The target, a plasmid stabilization system protein from Cytophagales: MQYHFEVKEEAADEISDAFTWYEGQKEGLGVEFVNLLEGYFNRITENPLLYPIGSGEERVAVLKRFPYKVVYGIEKETIVVYAVFHTSRNPEDLER

The starting binder, a nanobody: EVQLVESGGGLVQAGGSLRLSCVASGIISSRSIYAWYRQPPGNERDWVATINPQKVYYADSVKGRFTVSRDNAKNTLYLQMNSLEPEDTATYYCWDFKRLIWGQGTLVTVSS

Predicted starting complex, target first:
């Protein structure tokens, strides 16, 4: 079965904010972040069940090299990315 | 079903210019991140430029030569490439962070 892929507006805003923040730290660092993120999105599309369930039916992929995670789920035939946020800023799933 | 279509590539001599287009089957959102990447023959895909709601960011290798713009009425993202060099030879892709798809790409060949 082939899934459609969607990034919620909030998650898209989080990606844009992270990109901008990393570029403010060092030119090119935001590019590294979004390139790595693209790799995770590809892996999720290929194997939506690859990453563990974090809460409820939501799945969590923790990024290497950057302290961010991708929260996504599967709604019918669509993979939905709900959030992309900093792990130390995750009030719900940070260290349990 | 959903696709990004790049066009405008071709053969150009060094010092020349090309304008690439990226047309989405959906909407080019002013609130989303879009990017241009390129893949030189036999090499990894390289970042070229990224556009977000605030501004456009460029790789050092293309700053001052390449310009990204968008036309929301036409659902089109553009890459204006000036002062082309042989090392700009690559297949150029646009990327939409809301959709996990690459287009077919458009080949740019810069001859010396």
């Amino acid at each position: 079965m082939q899934y459609h892929f969607e990034v919620k507006e909030e998650a898209a805003d989080e990606i844009s904010d992270a990109f901008t923040w990393y570029e403010g730290q060092k030119e090119g660092l935001g590019v590294e972040f979004v390139n790595l993120l693209e790799g995770y999105f590809n892996r999720i599309t290929e194997n939506p069940l690859l990453y563990p369930i974090g809460s409820g039916e939501e799945r969590v992929a923790v990024l290497k090299r950057f302290p961010y995670k991708v929260v996504y789920g599967i709604e019918k035939e669509t993979i939905v990315v709900y959030a992309v946020f900093h792990t130390s800023r995750n009030p719900e799933d940070l260290e349990r | 079903e959903v696709q990004l279509v790049e066009s405008g590539g071709g053969l150009v001599q060094a010092g020349g210019s090309l304008r690439l287009s990226c047309v989405a089957s959906g909407i080019i959102s002013s609130r989303s991140i879009y990017a241009w990447y390129r893949q030189p023959p036999g090499n990894e895909r390289d970042w070229v430029a990224t556009i977000n709601p605030q501004k456009v960011y460029y790789a050092d290798s293309v700053k001052g030569r390449f310009t990204v713009s968008r036309d929301n009425a036409k659902n089109t993202l553009y890459l204006q490439m000036n002062s082309l060099e042989p090392e700009d030879t690559a297949t150029y892709y646009c990327w939409d962070f809301k959709r996990l798809i690459w287009g077919q790409g458009t080949l740019v060949t810069v001859s010396s």

The site spans two helical stretches of the target, Glu9 to Glu23 and Val31 to Thr45, with loop residue Glu27 and a strand from Phe5 to Val7. It mixes hydrophobic side chains with polar, often acidic ones. All structures here are computer models, and every effect on binding is predicted from them, not measured.

Numbering is sequential along each chain, with no antibody scheme. Mutations are made in the best binder so far, the parent, which initially has no reliable pose.

What does p.Arg31Ile/p.Ile33Thr/p.Arg99Ser do to binding loops CDR1 and CDR3?

Prediction: It is expected to diminish binding. Two positive charges go and position 33 turns polar, but neither design docks convincingly, so contacts offer no explanation.

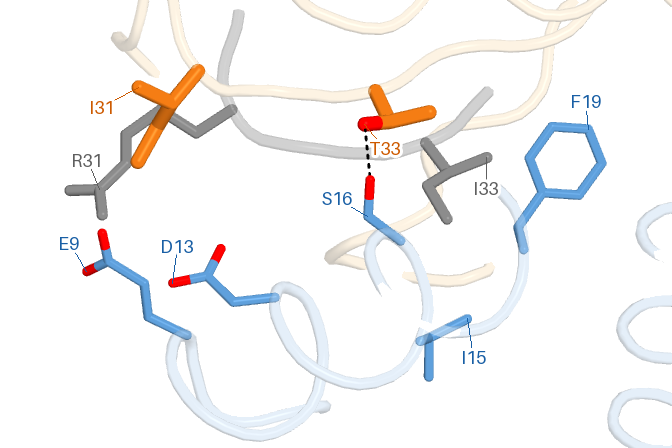
Mutations p.Arg31Ile/p.Ile33Thr, old side chains gray and new orange, with target Asp13, Ile15 and Ser16 in blue. Here and below, any dashes link polar atoms that lie close in one sampled model; some don't hold up in repeat predictions, and the text doesn't count them.

Does shrinking a CDR3 side chain with p.Trp95Leu matter?

Prediction: The swap is predicted to be neutral. The pose stays uncertain with either residue, and Trp95 is retained.

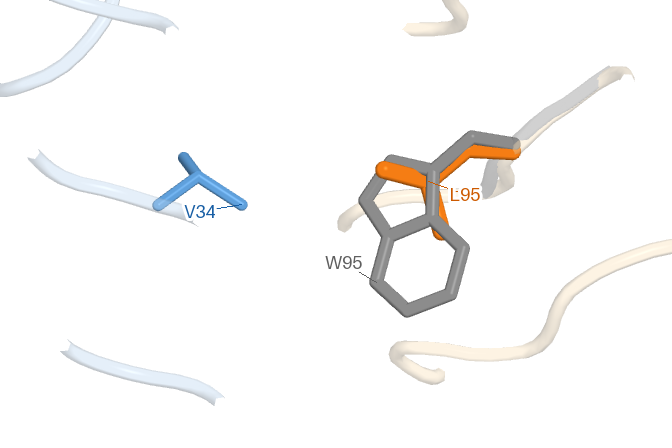
Mutation p.Trp95Leu near target Val34, with the parent overlaid on the candidate's pose.

What about trimming CDR1 with p.Ile33Val?

Prediction: This is predicted to be harmful. Valine offers less hydrophobic surface, although without a dependable pose that reason is only a guess.

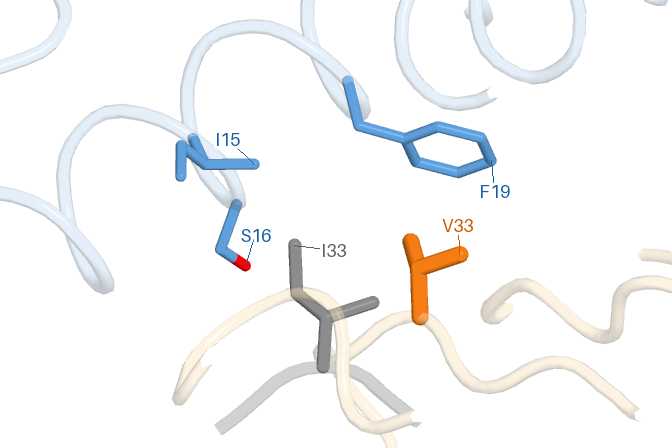
Mutation p.Ile33Val with target Ile15, Ser16 and Phe19.

How does p.Arg31Tyr/p.Gln54Arg/p.Tyr57Val, spanning CDR1 and CDR2, fare?

Prediction: It is predicted to boost binding greatly, and this candidate becomes the parent. A well-defined pose appears. Tyr31 lies against target Asp13 and Ser16, hydrogen bonding to target Asp17 and, through its backbone, to that serine. Arg54 meets target Thr20, while Val57 nestles among target Phe19, Glu23 and Val31. Arginine plausibly suits the acidic helix, and valine a tight space, but no mutation can be credited alone.

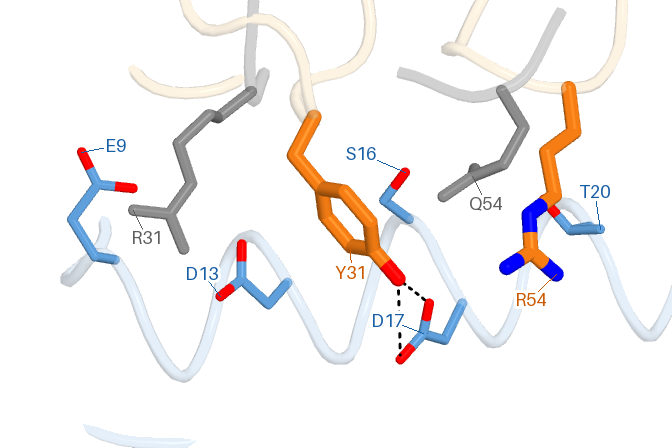
Mutations p.Arg31Tyr/p.Gln54Arg with target Asp13, Ser16, Asp17 and Thr20.

What follows from putting a ring into CDR2 with p.Asn52Tyr?

Prediction: Binding is predicted to diminish sharply. Asn52 hydrogen bonds to target Ser16, at both backbone and side chain, and to target Thr20, while touching target Phe19. Tyrosine probably cannot fit this close polar network, and the pose becomes uncertain.

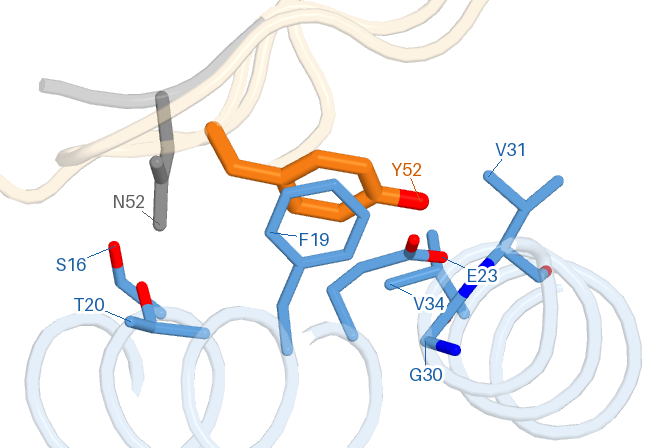
Mutation p.Asn52Tyr, overlaid on the parent's pose, with target Ser16, Phe19 and Thr20.

And changing all three loops with p.Tyr31Phe/p.Thr50Pro/p.Phe97Trp?

Prediction: The combination is predicted to be highly deleterious. In the parent, Thr50 touches target Phe19, and Phe97 fills a patch formed by target Ile15, Val34, Leu37, Glu38 and Phe41. The candidate has no reliable placement. Proline may distort the backbone, or tryptophan may overfill the patch.

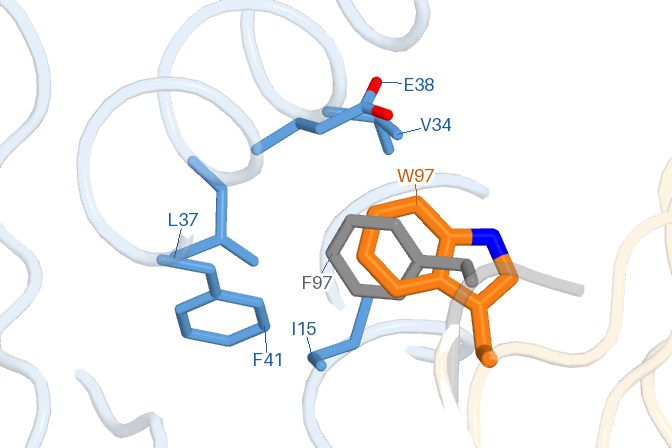
Mutation p.Phe97Trp with target Ile15, Leu37 and Phe41.

Where does p.Pro53Arg/p.Phe97Leu/p.Lys98Phe lead?

Prediction: It is predicted to be harmless but no gain, so the parent stays. Arg53 only grazes the target, and Leu97 covers less of the patch. Phe98 reaches target Ile15 but gives up lysine's salt bridge to target Glu9 and backbone pairing with target Val7. CDR1 also loses contacts with target Ser16. Gains and losses may cancel.

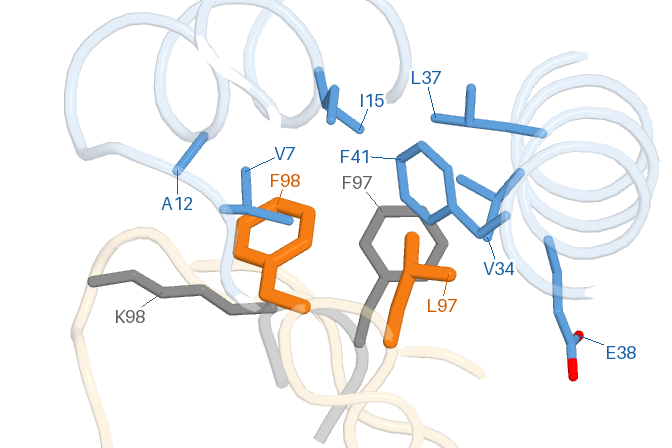
Mutations p.Phe97Leu/p.Lys98Phe with target Val7, Ile15 and Phe41.

How is p.Ile33His received?

Prediction: It is predicted to be very harmful. Ile33 rests on target Ile15, Ser16 and Phe19. With histidine the binder adopts another pose, where the ring meets target Ala12 and hydrogen bonds to target Asp13. A polar ring seems ill suited to isoleucine's largely hydrophobic seat.

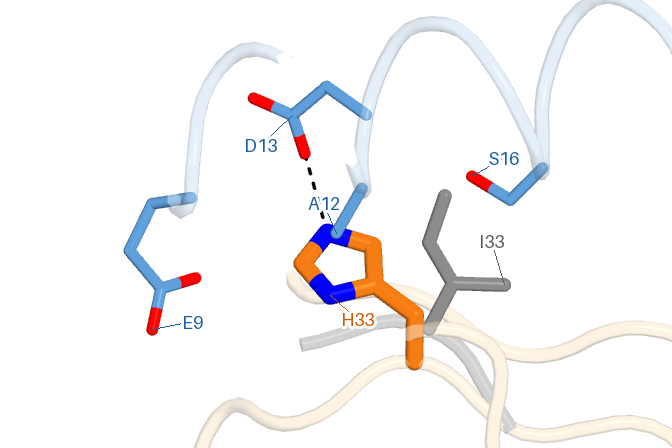
Mutation p.Ile33His near target Ala12 and Asp13, with the parent overlaid on the candidate's pose.

What happens next door, with p.Tyr34Met?

Prediction: This mutation is predicted to be beneficial and is carried forward. Neither residue makes lasting contact with the target, so the effect may be indirect, perhaps through how CDR1 is supported.

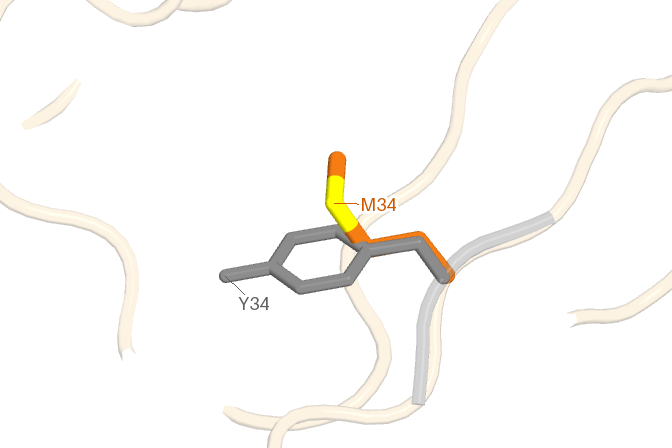
Mutation p.Tyr34Met, with no target residue near enough to draw.

What comes of p.Thr50Tyr/p.Trp95Asn/p.Phe97Tyr?

Prediction: Together they are predicted to diminish binding greatly. New hydrogen bonds link Tyr50 to target Asn35, and binder Tyr97 and Tyr37 to target Glu38. Yet Asn95 loses tryptophan's packing against that glutamate, Tyr97 leaves target Ile15, Leu37 and Phe41, and binder Ile33 leaves target Val34. The bonds apparently cannot repay the lost packing.

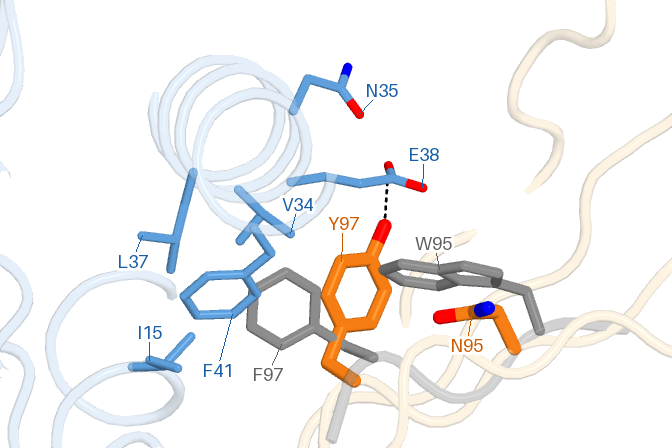
Mutations p.Trp95Asn/p.Phe97Tyr with target Ile15, Glu38 and Phe41.

Does removing a hydroxyl with p.Tyr31Phe change anything?

Prediction: A neutral effect is predicted, and tyrosine stays. In this parent, Tyr31 holds target Ser16 through a backbone hydrogen bond. Phenylalanine keeps that bond and leans on target Asp13, suggesting that the hydroxyl is dispensable.

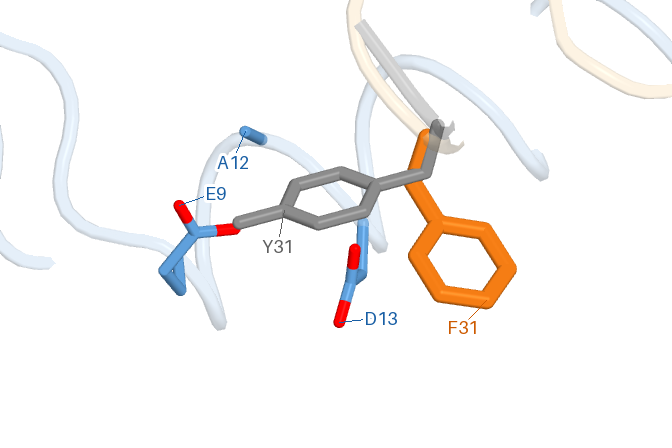
Mutation p.Tyr31Phe with target Glu9, Ala12 and Asp13.

How does CDR3 respond to p.Trp95Asp/p.Phe97Met/p.Leu100Phe?

Prediction: This candidate is predicted to be strongly deleterious. Met97 preserves phenylalanine's contacts, and Phe100 extends leucine's packing on target Phe5 and Phe41 to target Glu38 and Asn42. Asp95, however, puts a negative charge beside that glutamate, and binder Lys98 loses packing on target Val7. Repulsion is a likely culprit, though it is not isolated.

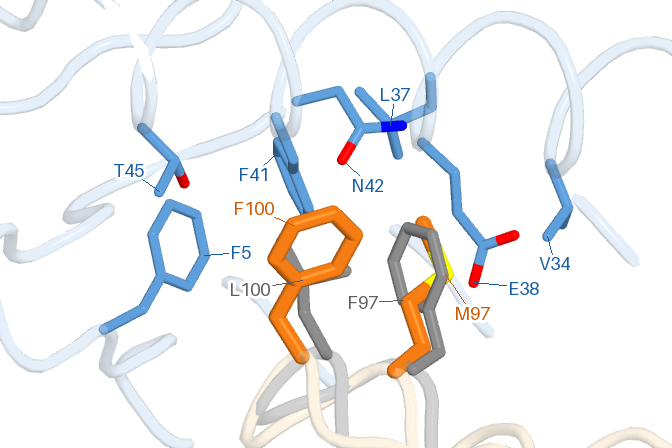
Mutations p.Phe97Met/p.Leu100Phe with target Phe5, Glu38 and Phe41.

And CDR2 to p.Thr50Ser/p.Arg54Leu/p.Val57Trp?

Prediction: Considerable harm to binding is predicted. The original residues together cover target Phe19, Thr20, Glu23 and Val31, whereas the candidate finds no convincing pose. Tryptophan may crowd valine's space, as the starting tyrosine perhaps does, but the other mutations could contribute.

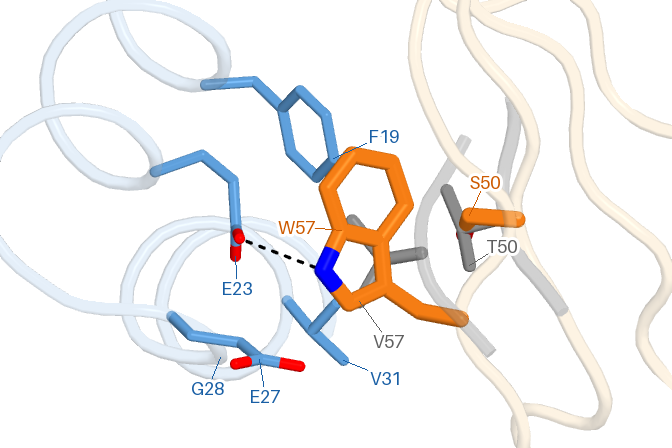
Mutations p.Thr50Ser/p.Val57Trp with target Phe19, Glu23 and Val31.

What is the effect of p.Lys55Ser alone?

Prediction: It is predicted to diminish binding steeply. Lys55 lies along target Thr20 and Glu23, while serine merely brushes target Phe19. Binder Ile33 also loses target Val34, and binder Asn52 its bond to the target Ser16 backbone. The long, positive side chain may steady its neighbours.

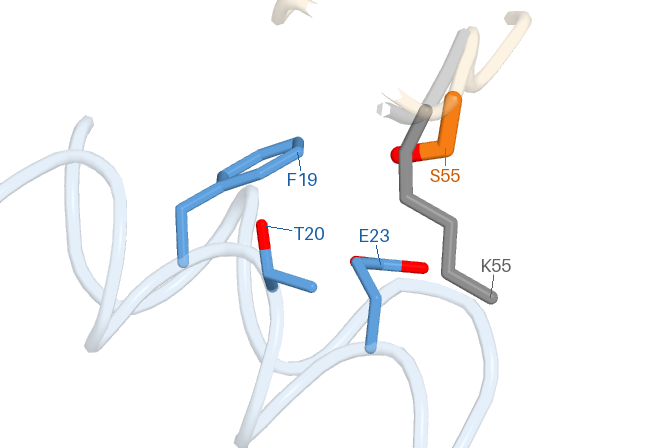
Mutation p.Lys55Ser with target Phe19, Thr20 and Glu23.

What should we expect from p.Tyr31Arg/p.Ile33Glu/p.Leu100Ala?

Prediction: The set is predicted to be very harmful. Arg31 hardly reaches the target, although Ala100 still touches target Phe5 and Phe41. Glu33 hydrogen bonds to target Ser16 but abandons target Ile15, Phe19 and Val34, and binder Asn52 loses its bonds to that serine. A charge in a hydrophobic seat may outweigh the contacts gained elsewhere with target Asn35 and Glu38.

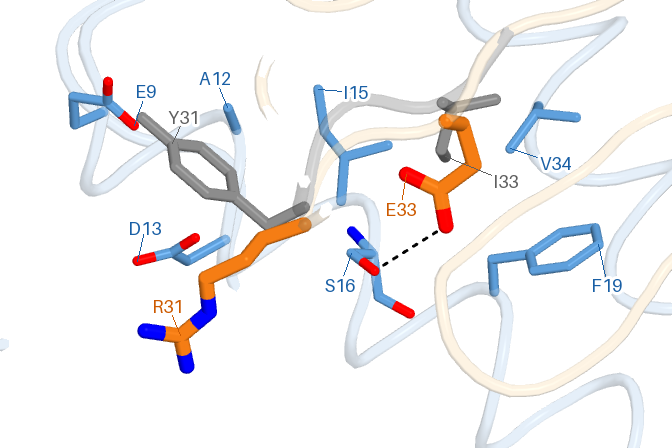
Mutations p.Tyr31Arg/p.Ile33Glu with target Asp13, Ile15, Ser16 and Phe19.

What does p.Phe97Leu do by itself?

Prediction: It is predicted to be helpful and joins the parent. Leucine keeps only target Ile15 and Phe41, but binder Trp95 gains packing on target Val34 and a hydrogen bond to target Glu38. Binder Lys98 adds a bond to the target Val7 backbone. The smaller side chain may let CDR3 settle more closely.

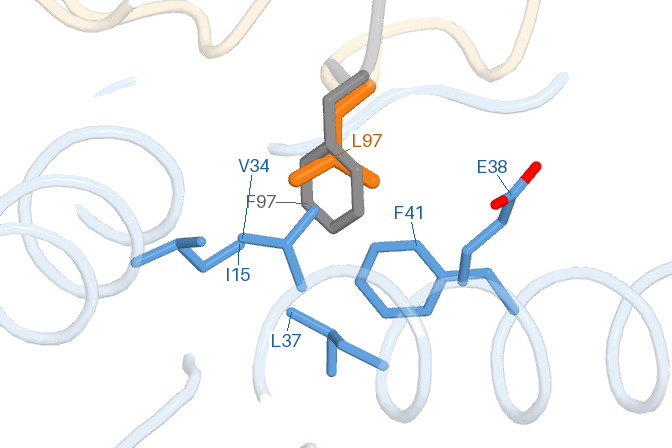
Mutation p.Phe97Leu with target Ile15, Val34, Glu38 and Phe41.

How does p.Lys55Ser/p.Lys98Phe/p.Arg99Lys compare?

Prediction: It is predicted to be highly deleterious. Ser55 again loses lysine's packing, Phe98 forfeits a salt bridge to target Glu6 and backbone pairing with target Val7, and position 99 scarcely engages either way. Binder Asp60 also approaches the like-charged target Glu27. Since p.Lys55Ser fares badly alone, the other mutations' share is unclear.

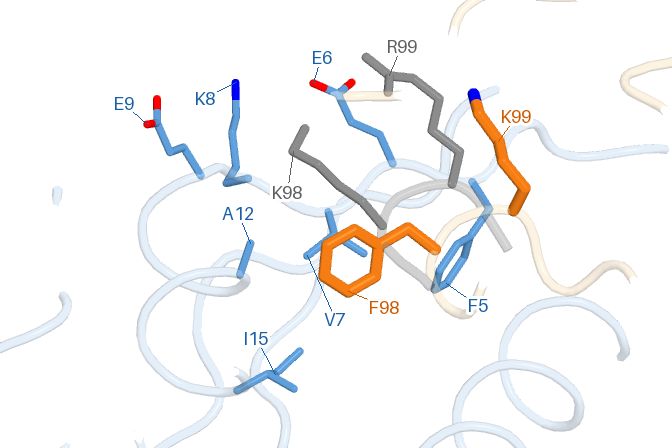
Mutations p.Lys98Phe/p.Arg99Lys with target Phe5, Glu6, Val7 and Glu9.

The best design overall carries p.Arg31Tyr/p.Tyr34Met/p.Gln54Arg/p.Tyr57Val/p.Phe97Leu, has a confidently modelled interface, and is predicted to bind far better than the start: EVQLVESGGGLVQAGGSLRLSCVASGIISSYSIMAWYRQPPGNERDWVATINPRKVVYADSVKGRFTVSRDNAKNTLYLQMNSLEPEDTATYYCWDLKRLIWGQGTLVTVSS

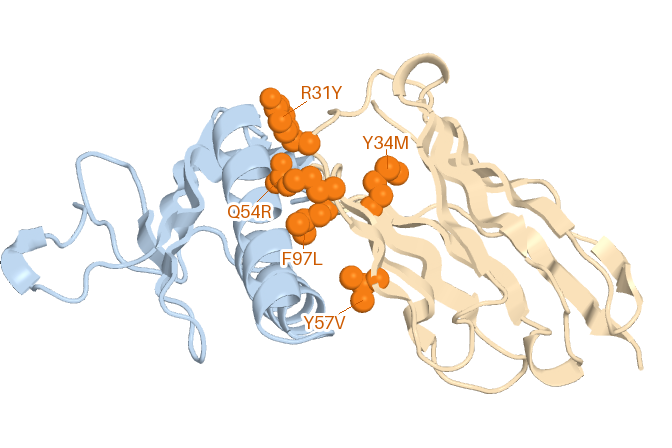
The final complex, target pale blue and binder pale orange, with mutated side chains as orange spheres.

What, then, does this target want? Along its hydrophobic face, the predictions favor aliphatic side chains of moderate size: Ile33 on target Ile15 and Phe19, Val57 on target Phe19 and Val31, Leu97 on target Ile15 and Phe41, and Leu100 on target Phe5. Binder Trp95 covers target Val34 and Glu38. Either tyrosine or phenylalanine serves at binder position 31, and Met34 is preferred behind the interface.

Around that core, they favor a compact Asn52 bonding to target Ser16 and Thr20, and long positive side chains near acids: Arg54 by target Asp17, Lys55 by target Glu23, and Lys98 by target Glu6, where its backbone also pairs with the strand. They disfavor a smaller or polar residue at binder position 33, a bulky ring at 52 and a short side chain at 55. Judging only from combined mutations, they also argue against bulk at 57 and a negative charge at 95.